User: What chemical problem does this site on a cache domain-containing protein from Campylobacter hyointestinalis pose for a 65-residue minibinder?
Target: MQEWLENKKTSLKFISLLVSNFDHTKEQNTIQDILIRSQQIANFSSTYVGYENNTMLSSRLFQSPKDYAPTQRPWYINTVLQNGIYITKPYLDVGLKIQVISICQSIKRENELQGVICGVISFESIKK
Starting binder: DDDLNFSDFMGWKFSSSIRSKLRRVKKILENARRYARRKGNKELLKFFDEMYEYAVKILEELDNQ

Computed backbone of the complex, before any changes:
Amino acid sequence: MQEWLENKKTSLKFISLLVSNFDHTKEQNTIQDILIRSQQIANFSSTYVGYENNTMLSSRLFQSPKDYAPTQRPWYINTVLQNGIYITKPYLDVGLKIQVISICQSIKRENELQGVICGVISFESIKK
Amino acid sequence: DDDLNFSDFMGWKFSSSIRSKLRRVKKILENARRYARRKGNKELLKFFDEMYEYAVKILEELDNQ
Repeated sequence: MQEWLENKKTSLKFISLLVSNFDHTKEQNTIQDILIRSQQIANFSSTYVGYENNTMLSSRLFQSPKDYAPTQRPWYINTVLQNGIYITKPYLDVGLKIQVISICQSIKRENELQGVICGVISFESIKK
Repeated sequence: DDDLNFSDFMGWKFSSSIRSKLRRVKKILENARRYARRKGNKELLKFFDEMYEYAVKILEELDNQ
């Protein structure tokens, strides 16, 4: 189980590196595809990213609340302060209707923060 | 002393050139696959193998535009 979590963290770090290659103001479709494919390859329940300009992208077709501001959310702020992988407390995912956690990593390009990417992990995938 | 460290690449000169991105991603993944293989970490090796196929494909498609 501990190795399993470390693998998720390592996968997320690589996904963050891959996503950092793309401009979130001009290449959102490519970033969206990466979120979808990485969710499948790494077996996350979903993947999502919030950017410094408050753009929000997700591997799942959820509509954010109007005027949702990722940069003001605890998952974003805590990840930036953590300077590493941030892990949320368990919460109920509205779309999945199950208890989950998110693991989160900053996205940087040329040492400049672009945003925060997260992978959602369900407790059902953990119970083994 | 771990050979697999992505932080050295997070701030480094990610060129805007698609060819440079492809070269860098290939090198990172080659090192990552070797690391996972050496550690006997089958789950992580599978992840890096699948990400290699995908990342190379998308960057090559962009390079051909």

Expert: The binder must cover a largely helical surface where greasy side chains, including the target's Phe14, Leu17, Leu18 and Ile41, lie among polar and charged ones. Burying the former is favorable, while burying the latter without partners is costly. All structures and verdicts here come from computation, not from measured affinities.

User: What does the first step, N41V with F47H, do?

Expert: It is predicted to impair binding severely, leaving no reliable pose. The binder's loop residue Asn41 hydrogen-bonds to target Glu3 and Asn7, while its Phe47, in helix 3, nestles among target Phe14, Ile15, Ile41 and Ala42. Polar histidine may suit that greasy pocket poorly, though neither swap is isolated.

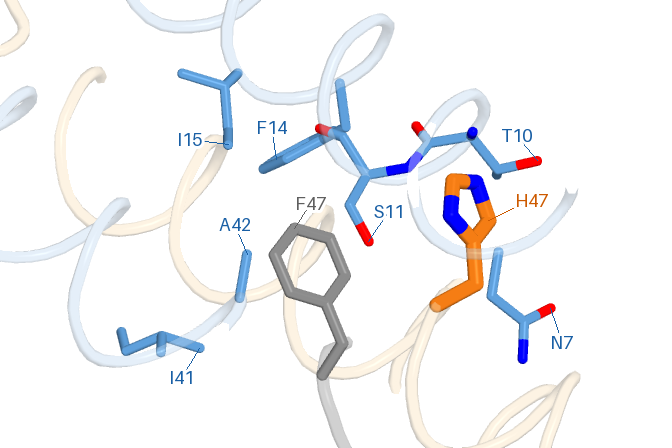
F47H laid onto the earlier pose near target Phe14, Ile15 and Ile41, with the old side chain gray, the new orange and target residues blue. These views use one predicted model apiece and draw its polar contacts as dashes; a bond that most other predictions lack is treated as absent in the text.

User: And K21R with V25I, in helix 2?

Expert: This pair is superior by the score and becomes the baseline. Val25 only grazes the target, whereas the larger Ile25 rests against target Phe14 and Leu18, plausibly filling a gap. Arg21 stays against target Asn21 without lysine's hydrogen bond, and the binder's Phe14 gains a backbone hydrogen bond to target Glu110.

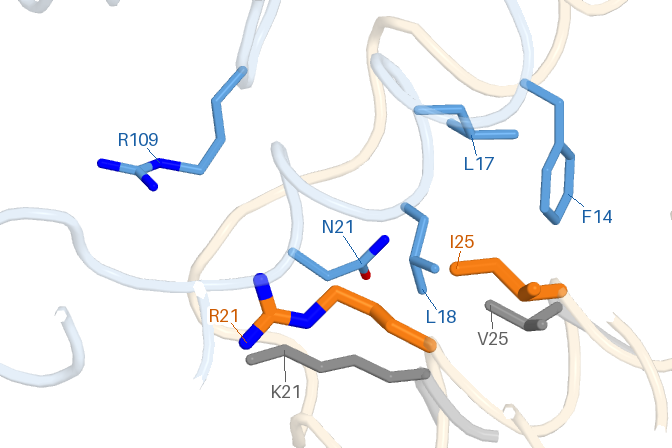
V25I and K21R beside target Phe14, Leu18 and Asn21.

User: What about F9S, F47L and E50D?

Expert: They are far inferior by the score. In helix 1, Ser9 gives up phenylalanine's contact with target Leu17, and Leu47 no longer reaches target Phe14, Ile15 or Ala42. Asp50 gains a salt bridge to target Arg37, apparently too little to offset the lost hydrophobic cover.

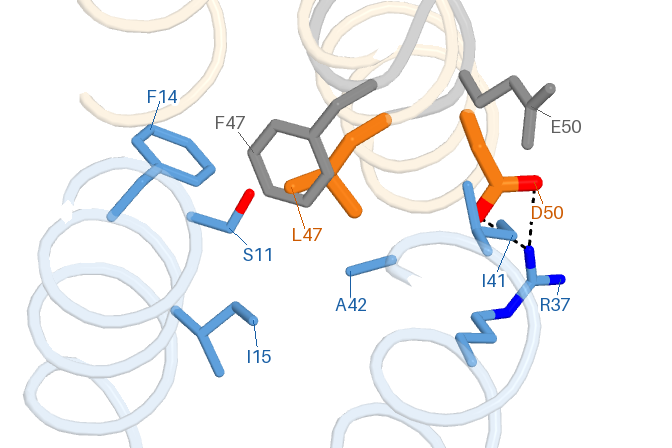
F47L and E50D near target Phe14, Arg37 and Ile41.

User: How do R21Y, L29I and E50V fare?

Expert: Together they are predicted to impair binding greatly. The new side chains keep their respective target neighbors, Asn21, Phe14 and Ile41, so the contacts leave the drop largely unexplained. Branched isoleucine and valine may suit the binder's helices less well.

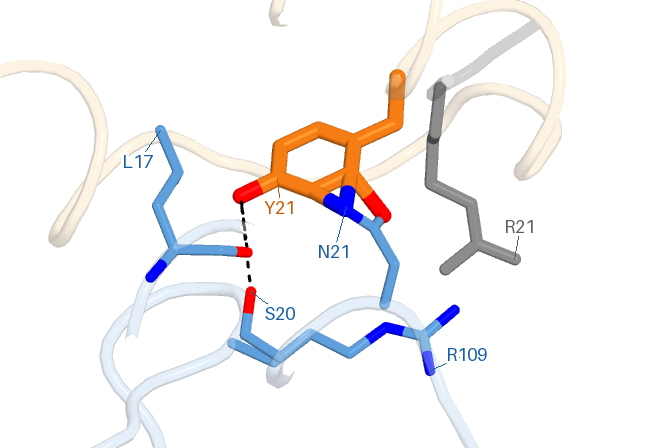
R21Y near target Ser20 and Asn21.

User: Suppose the swaps are G11S and K13E?

Expert: The score is essentially unchanged, so the baseline stays. Ser11, like glycine, only skims target Glu110. Glu13 puts a like charge near that residue, and the binder's Phe14 loses its backbone bond to it, yet this loop seems forgiving.

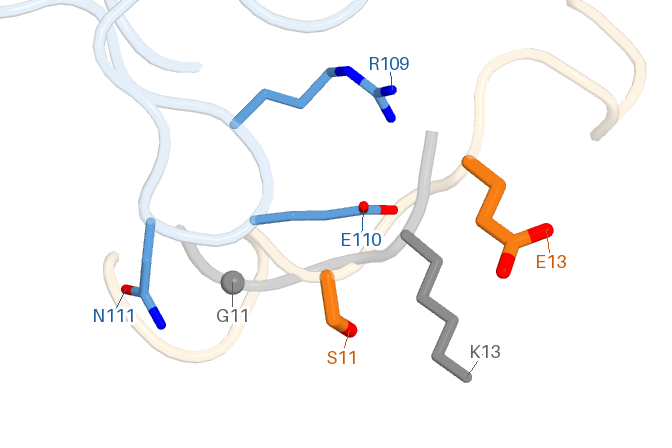
K13E and G11S beside target Glu110.

User: What happens with L29G and Y54F?

Expert: They come out about level, and neither is kept. Gly29 largely withdraws from target Phe14. Phe54, in helix 3, stays against target Ile34 and Arg37 without tyrosine's hydrogen bonds to Asp33 and Ile34. Those bonds look dispensable, though a new salt bridge from binder Arg21 to target Glu27 may compensate.

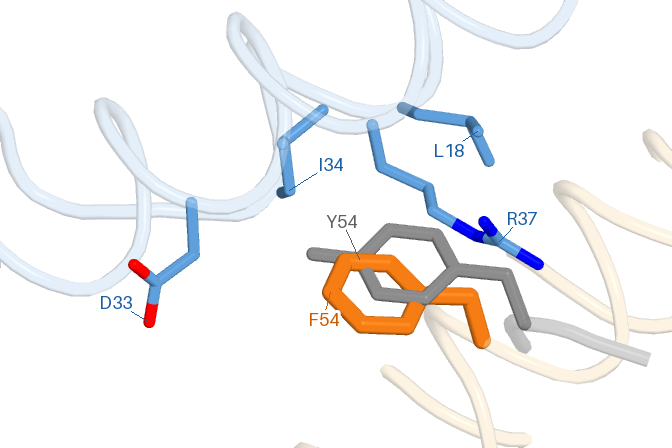
Y54F near target Asp33, Ile34 and Arg37.

User: And F47H with Y54K?

Expert: That variant is far inferior by the score, with no dependable docking. Histidine again replaces the binder's pocket-filling phenylalanine, while Lys54 would bring positive charge toward target Arg37. Either could be responsible.

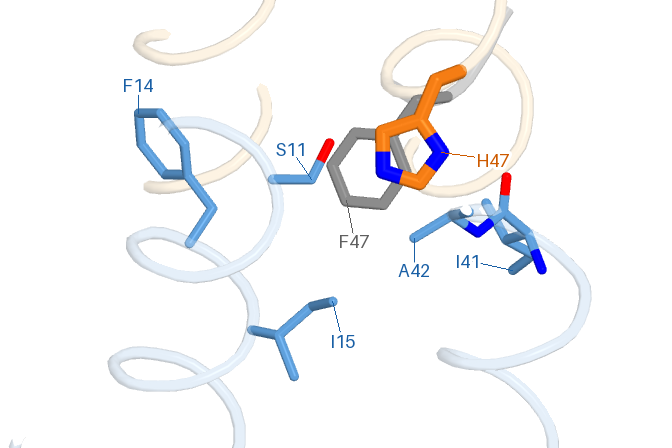
F47H with target Phe14, Ile15 and Ile41.

User: What do F14Y and N41V do?

Expert: They are predicted to impair binding sharply. The binder's loop residue Tyr14 keeps contact with target Arg109 but loses Asp23 and the backbone bond to Glu110. Val41 forfeits asparagine's hydrogen bonds to target Glu3 and Asn7. Valine may also distort its loop, but the blame cannot be divided.

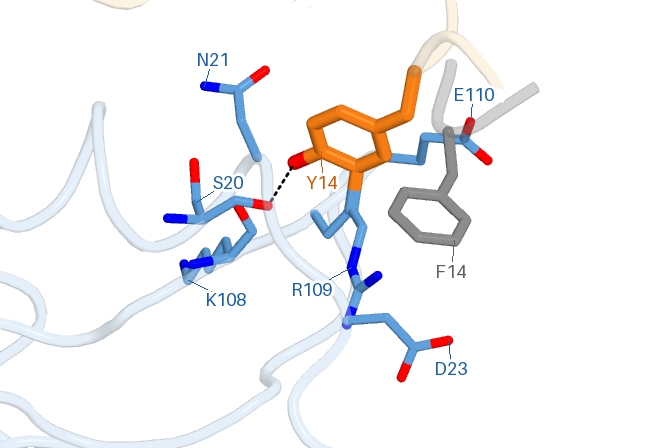
F14Y near target Asp23, Arg109 and Glu110.

User: How about F14L and M51R?

Expert: The result is far inferior by the score, and its placement is uncertain. Leu14 removes the binder's ring beside target Arg109. Met51, in helix 3, lies against target Phe14 and Ile41, where arginine would probably bury a charge.

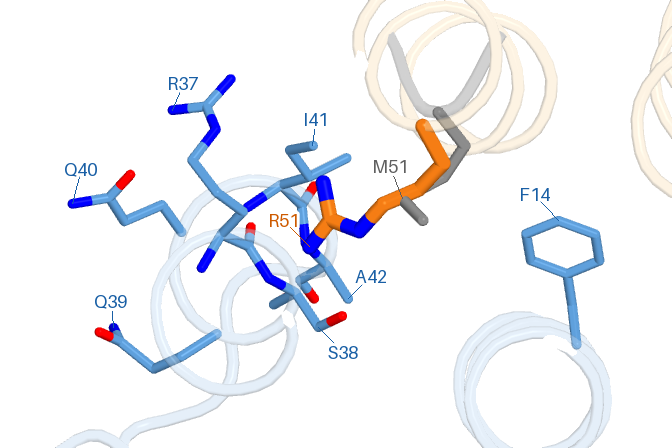
M51R laid onto the earlier pose near target Phe14, Arg37 and Ile41.

User: What comes of L4F, L29Y and L62M?

Expert: This step is predicted to improve binding and becomes the baseline. Near the binder's N-terminus, Leu4 only brushes target Thr10, whereas Phe4 reaches Leu17, plausibly adding hydrophobic cover. Tyr29 eases off target Phe14, and Met62 lightly meets target Phe22. Binder Phe6 also gains target Ser16 and Gln105, so the credit is uncertain.

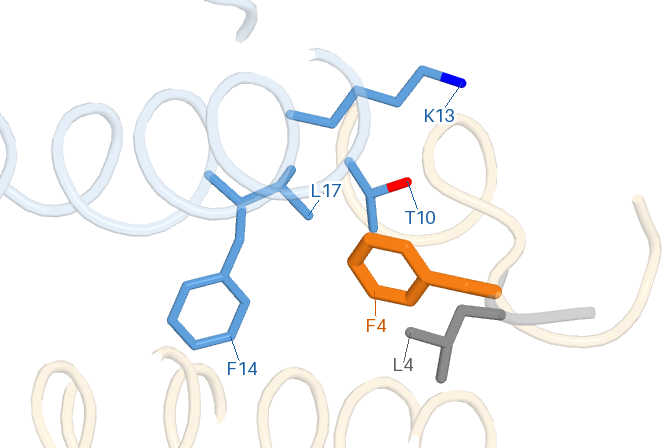
L4F near target Thr10 and Leu17.

User: And R24Y, E50H and A55K?

Expert: They are predicted to impair binding heavily, with no trustworthy pose. Tyr24 is unlikely to reproduce the hydrogen bonds from the binder's Arg24 to target Ser20, Asn21 and the Leu17 backbone. Lys55 would crowd a charge against target Leu18, and His50 alters the contact with target Ile41.

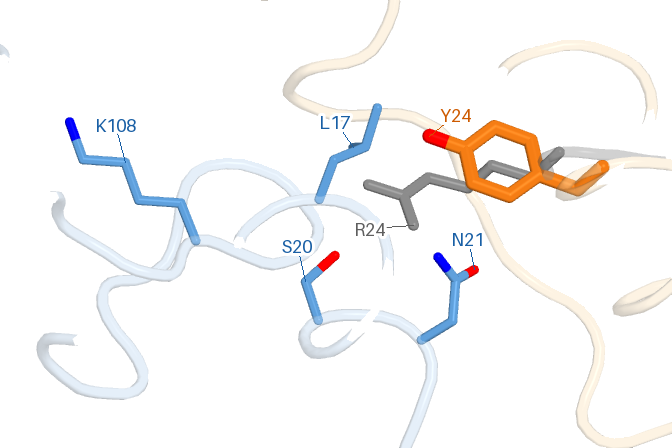
R24Y near target Leu17, Ser20 and Asn21.

User: What of E50K, M51K and L59I?

Expert: By the score they are far inferior, and no convincing complex emerges. The binder's Glu50 and Met51 lie against target Ile41, and its Leu59 against target Phe22. Lysines would put positive charge on a greasy patch near target Arg37, a likely but unisolated cause.

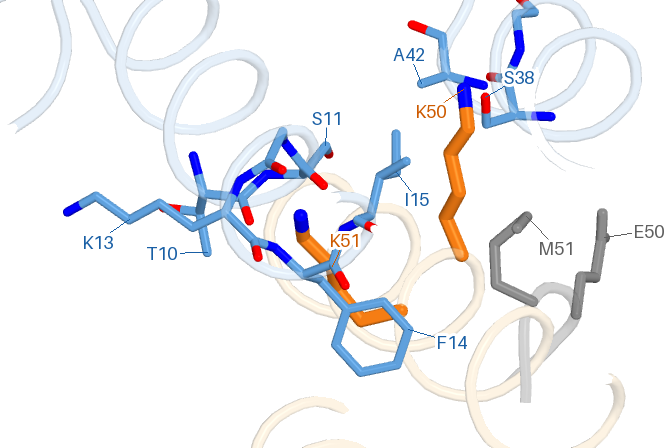
M51K and E50K laid onto the earlier pose near target Phe14, Ile15 and Ser38.

User: How do M10D, F14Y and Y54L compare?

Expert: Predicted binding hardly moves, so the baseline stands. Asp10 preserves methionine's backbone bonds to target Glu110 and Asn111, which need no particular side chain. Tyr14 keeps its own bond to target Glu110, showing that tyrosine can be tolerated here. Leu54 retains target Arg37 but loses Ile34.

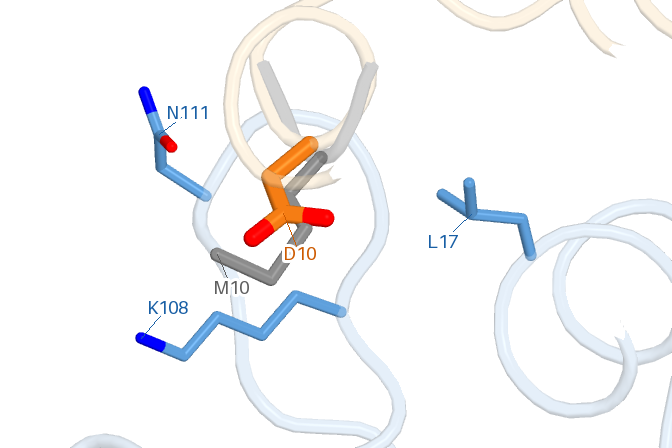
M10D near target Lys108 and Asn111.

User: What about F6Y with I58E?

Expert: The pair is predicted to impair binding markedly. The pose shifts, breaking the backbone bonds to target Glu110 and Asn111. Tyr6 leaves phenylalanine's niche by target Lys13, Leu17 and Gln105 for Phe14. Glu58 trades isoleucine's contact with target Phe22 and Thr30 for probable repulsion from Asp33.

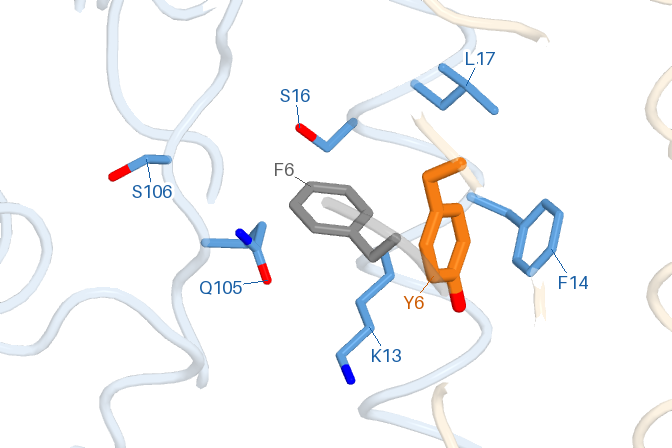
F6Y near target Lys13, Phe14, Leu17 and Gln105.

User: And W12N with A55W?

Expert: These are far inferior by the score. Trp55 extends alanine's contact with target Leu18 to Phe22 and Ile34, yet binder Phe6 and Met10 lose contacts, suggesting that the bulk displaces the binder. Position 12 is marginal to the interface either way, though its tryptophan may support the fold.

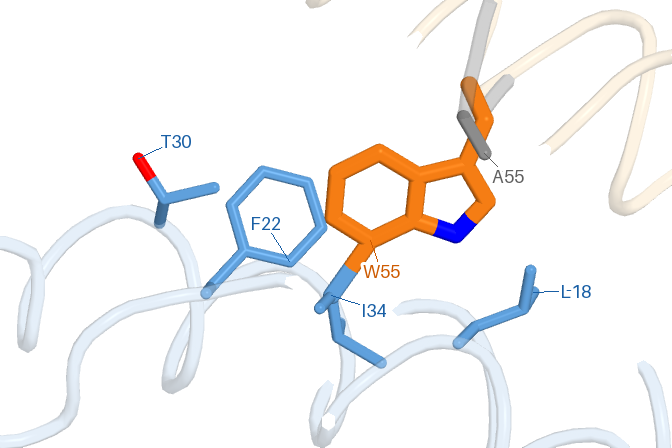
A55W near target Leu18, Phe22 and Ile34.

User: What do E43D and F47Y change?

Expert: The score stays about the same, and neither swap is carried forward. The shorter Asp43 loses the hydrogen bond to target Asn7. Tyr47 keeps most of the pocket contacts and hydrogen-bonds to target Ser38 and the Ser11 backbone, which probably offsets burying its hydroxyl.

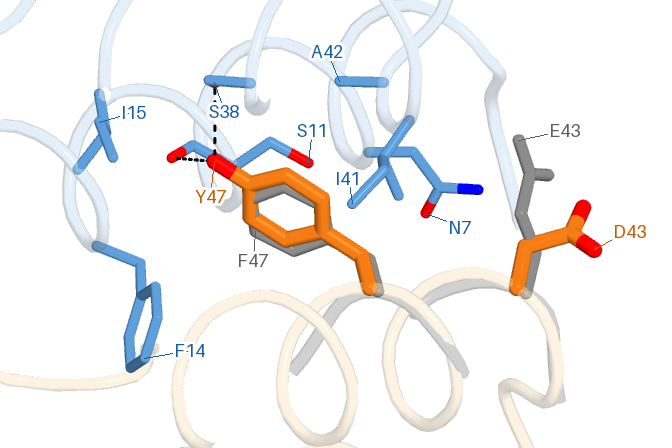
F47Y and E43D near target Asn7, Ser11 and Ser38.

User: How about I25L and N41A?

Expert: They are superior by the score and form the new baseline. Leu25 sits more loosely against target Leu18 and Asn21, and Ala41 drops the bond to target Asn7, so direct contacts do not explain the gain. The binder may settle differently: its Phe4, Arg21 and Met62 gain contacts with target Lys13, Asn21 and Phe22, respectively.

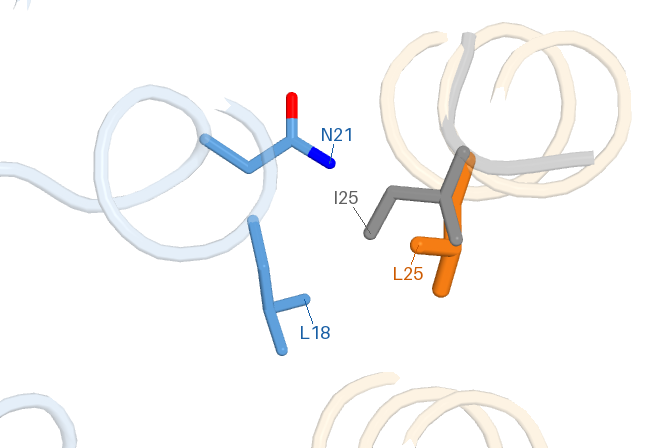
I25L beside target Leu18 and Asn21.

User: And F9E with E50D?

Expert: This is predicted to impair binding. Glu9 abandons target Leu17, as serine did, while Asp50 still touches target Ile41. Binder Met10 also loses its backbone bond to target Glu110, suggesting that Phe9 helps seat helix 1.

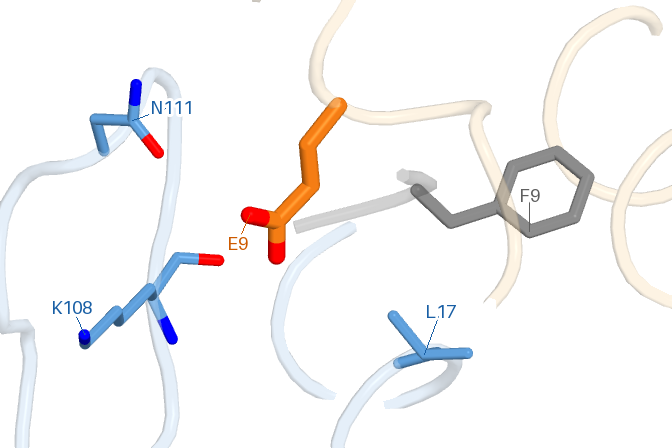
F9E near target Leu17 and Asn111.

User: What happens with M51F and I58M?

Expert: They are far inferior by the score. Phe51 reaches target Phe14, Ile15 and Leu18 but leaves Arg37, and Met58 loses target Thr30. The binder's Asp3 also loses its salt bridge to target Lys13. A rigid ring may fit less well than flexible methionine, despite touching more.

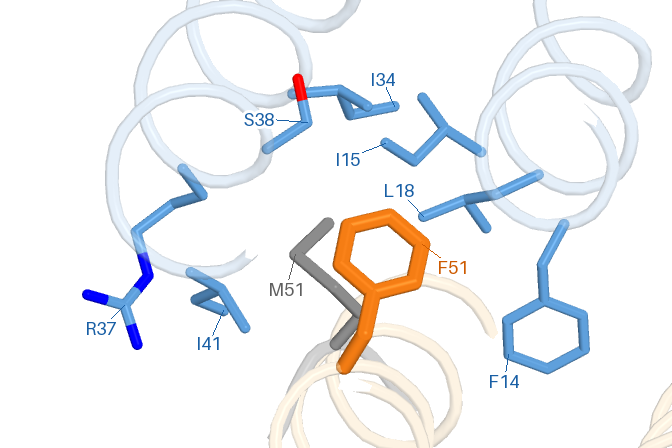
M51F near target Phe14, Ile15 and Leu18.

User: Which design is best overall, and what does this target want?

Expert: The best is the baseline reached with I25L and N41A, far superior to the start by the score. It carries L4F, K21R, V25L, L29Y, N41A and L62M.
Final binder: DDDFNFSDFMGWKFSSSIRSRLRRLKKIYENARRYARRKGAKELLKFFDEMYEYAVKILEEMDNQ

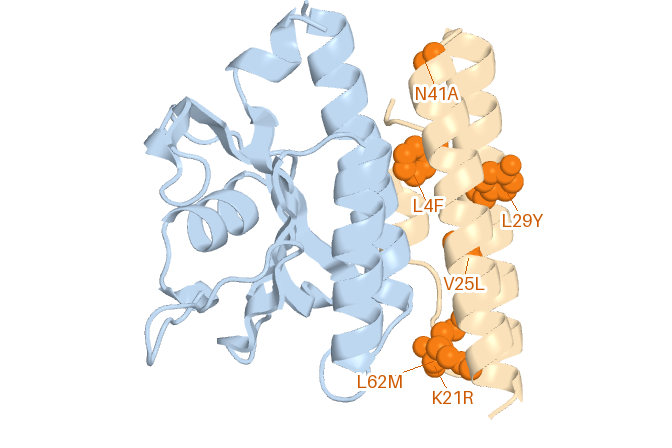
The final complex, with the target pale blue, the binder pale orange and side chains that differ from the start as orange spheres.

Every step combines swaps, so individual preferences are inferences. The predictions favor an aromatic ring at binder position 47, phenylalanine or tyrosine, in the pocket by target Phe14 and Ile41. They favor phenylalanines at binder positions 4, 6 and 9 around target Leu17, and a hydrophobic helix 3 face: flexible Met51, small Ala55, and Ile58, Leu59 and Met62 against target Phe22.

At the polar rim, they favor binder Arg21 and Arg24 around target Asn21, and backbone bonds from binder positions 10 and 14 to the target's Glu110 loop. Side-chain hydrogen bonds from binder positions 41, 43 and 54 appear optional. They disfavor charge at binder positions 9, 51, 55 and 58, histidine at 47, valine at 41, and bulky rings at 51 or 55.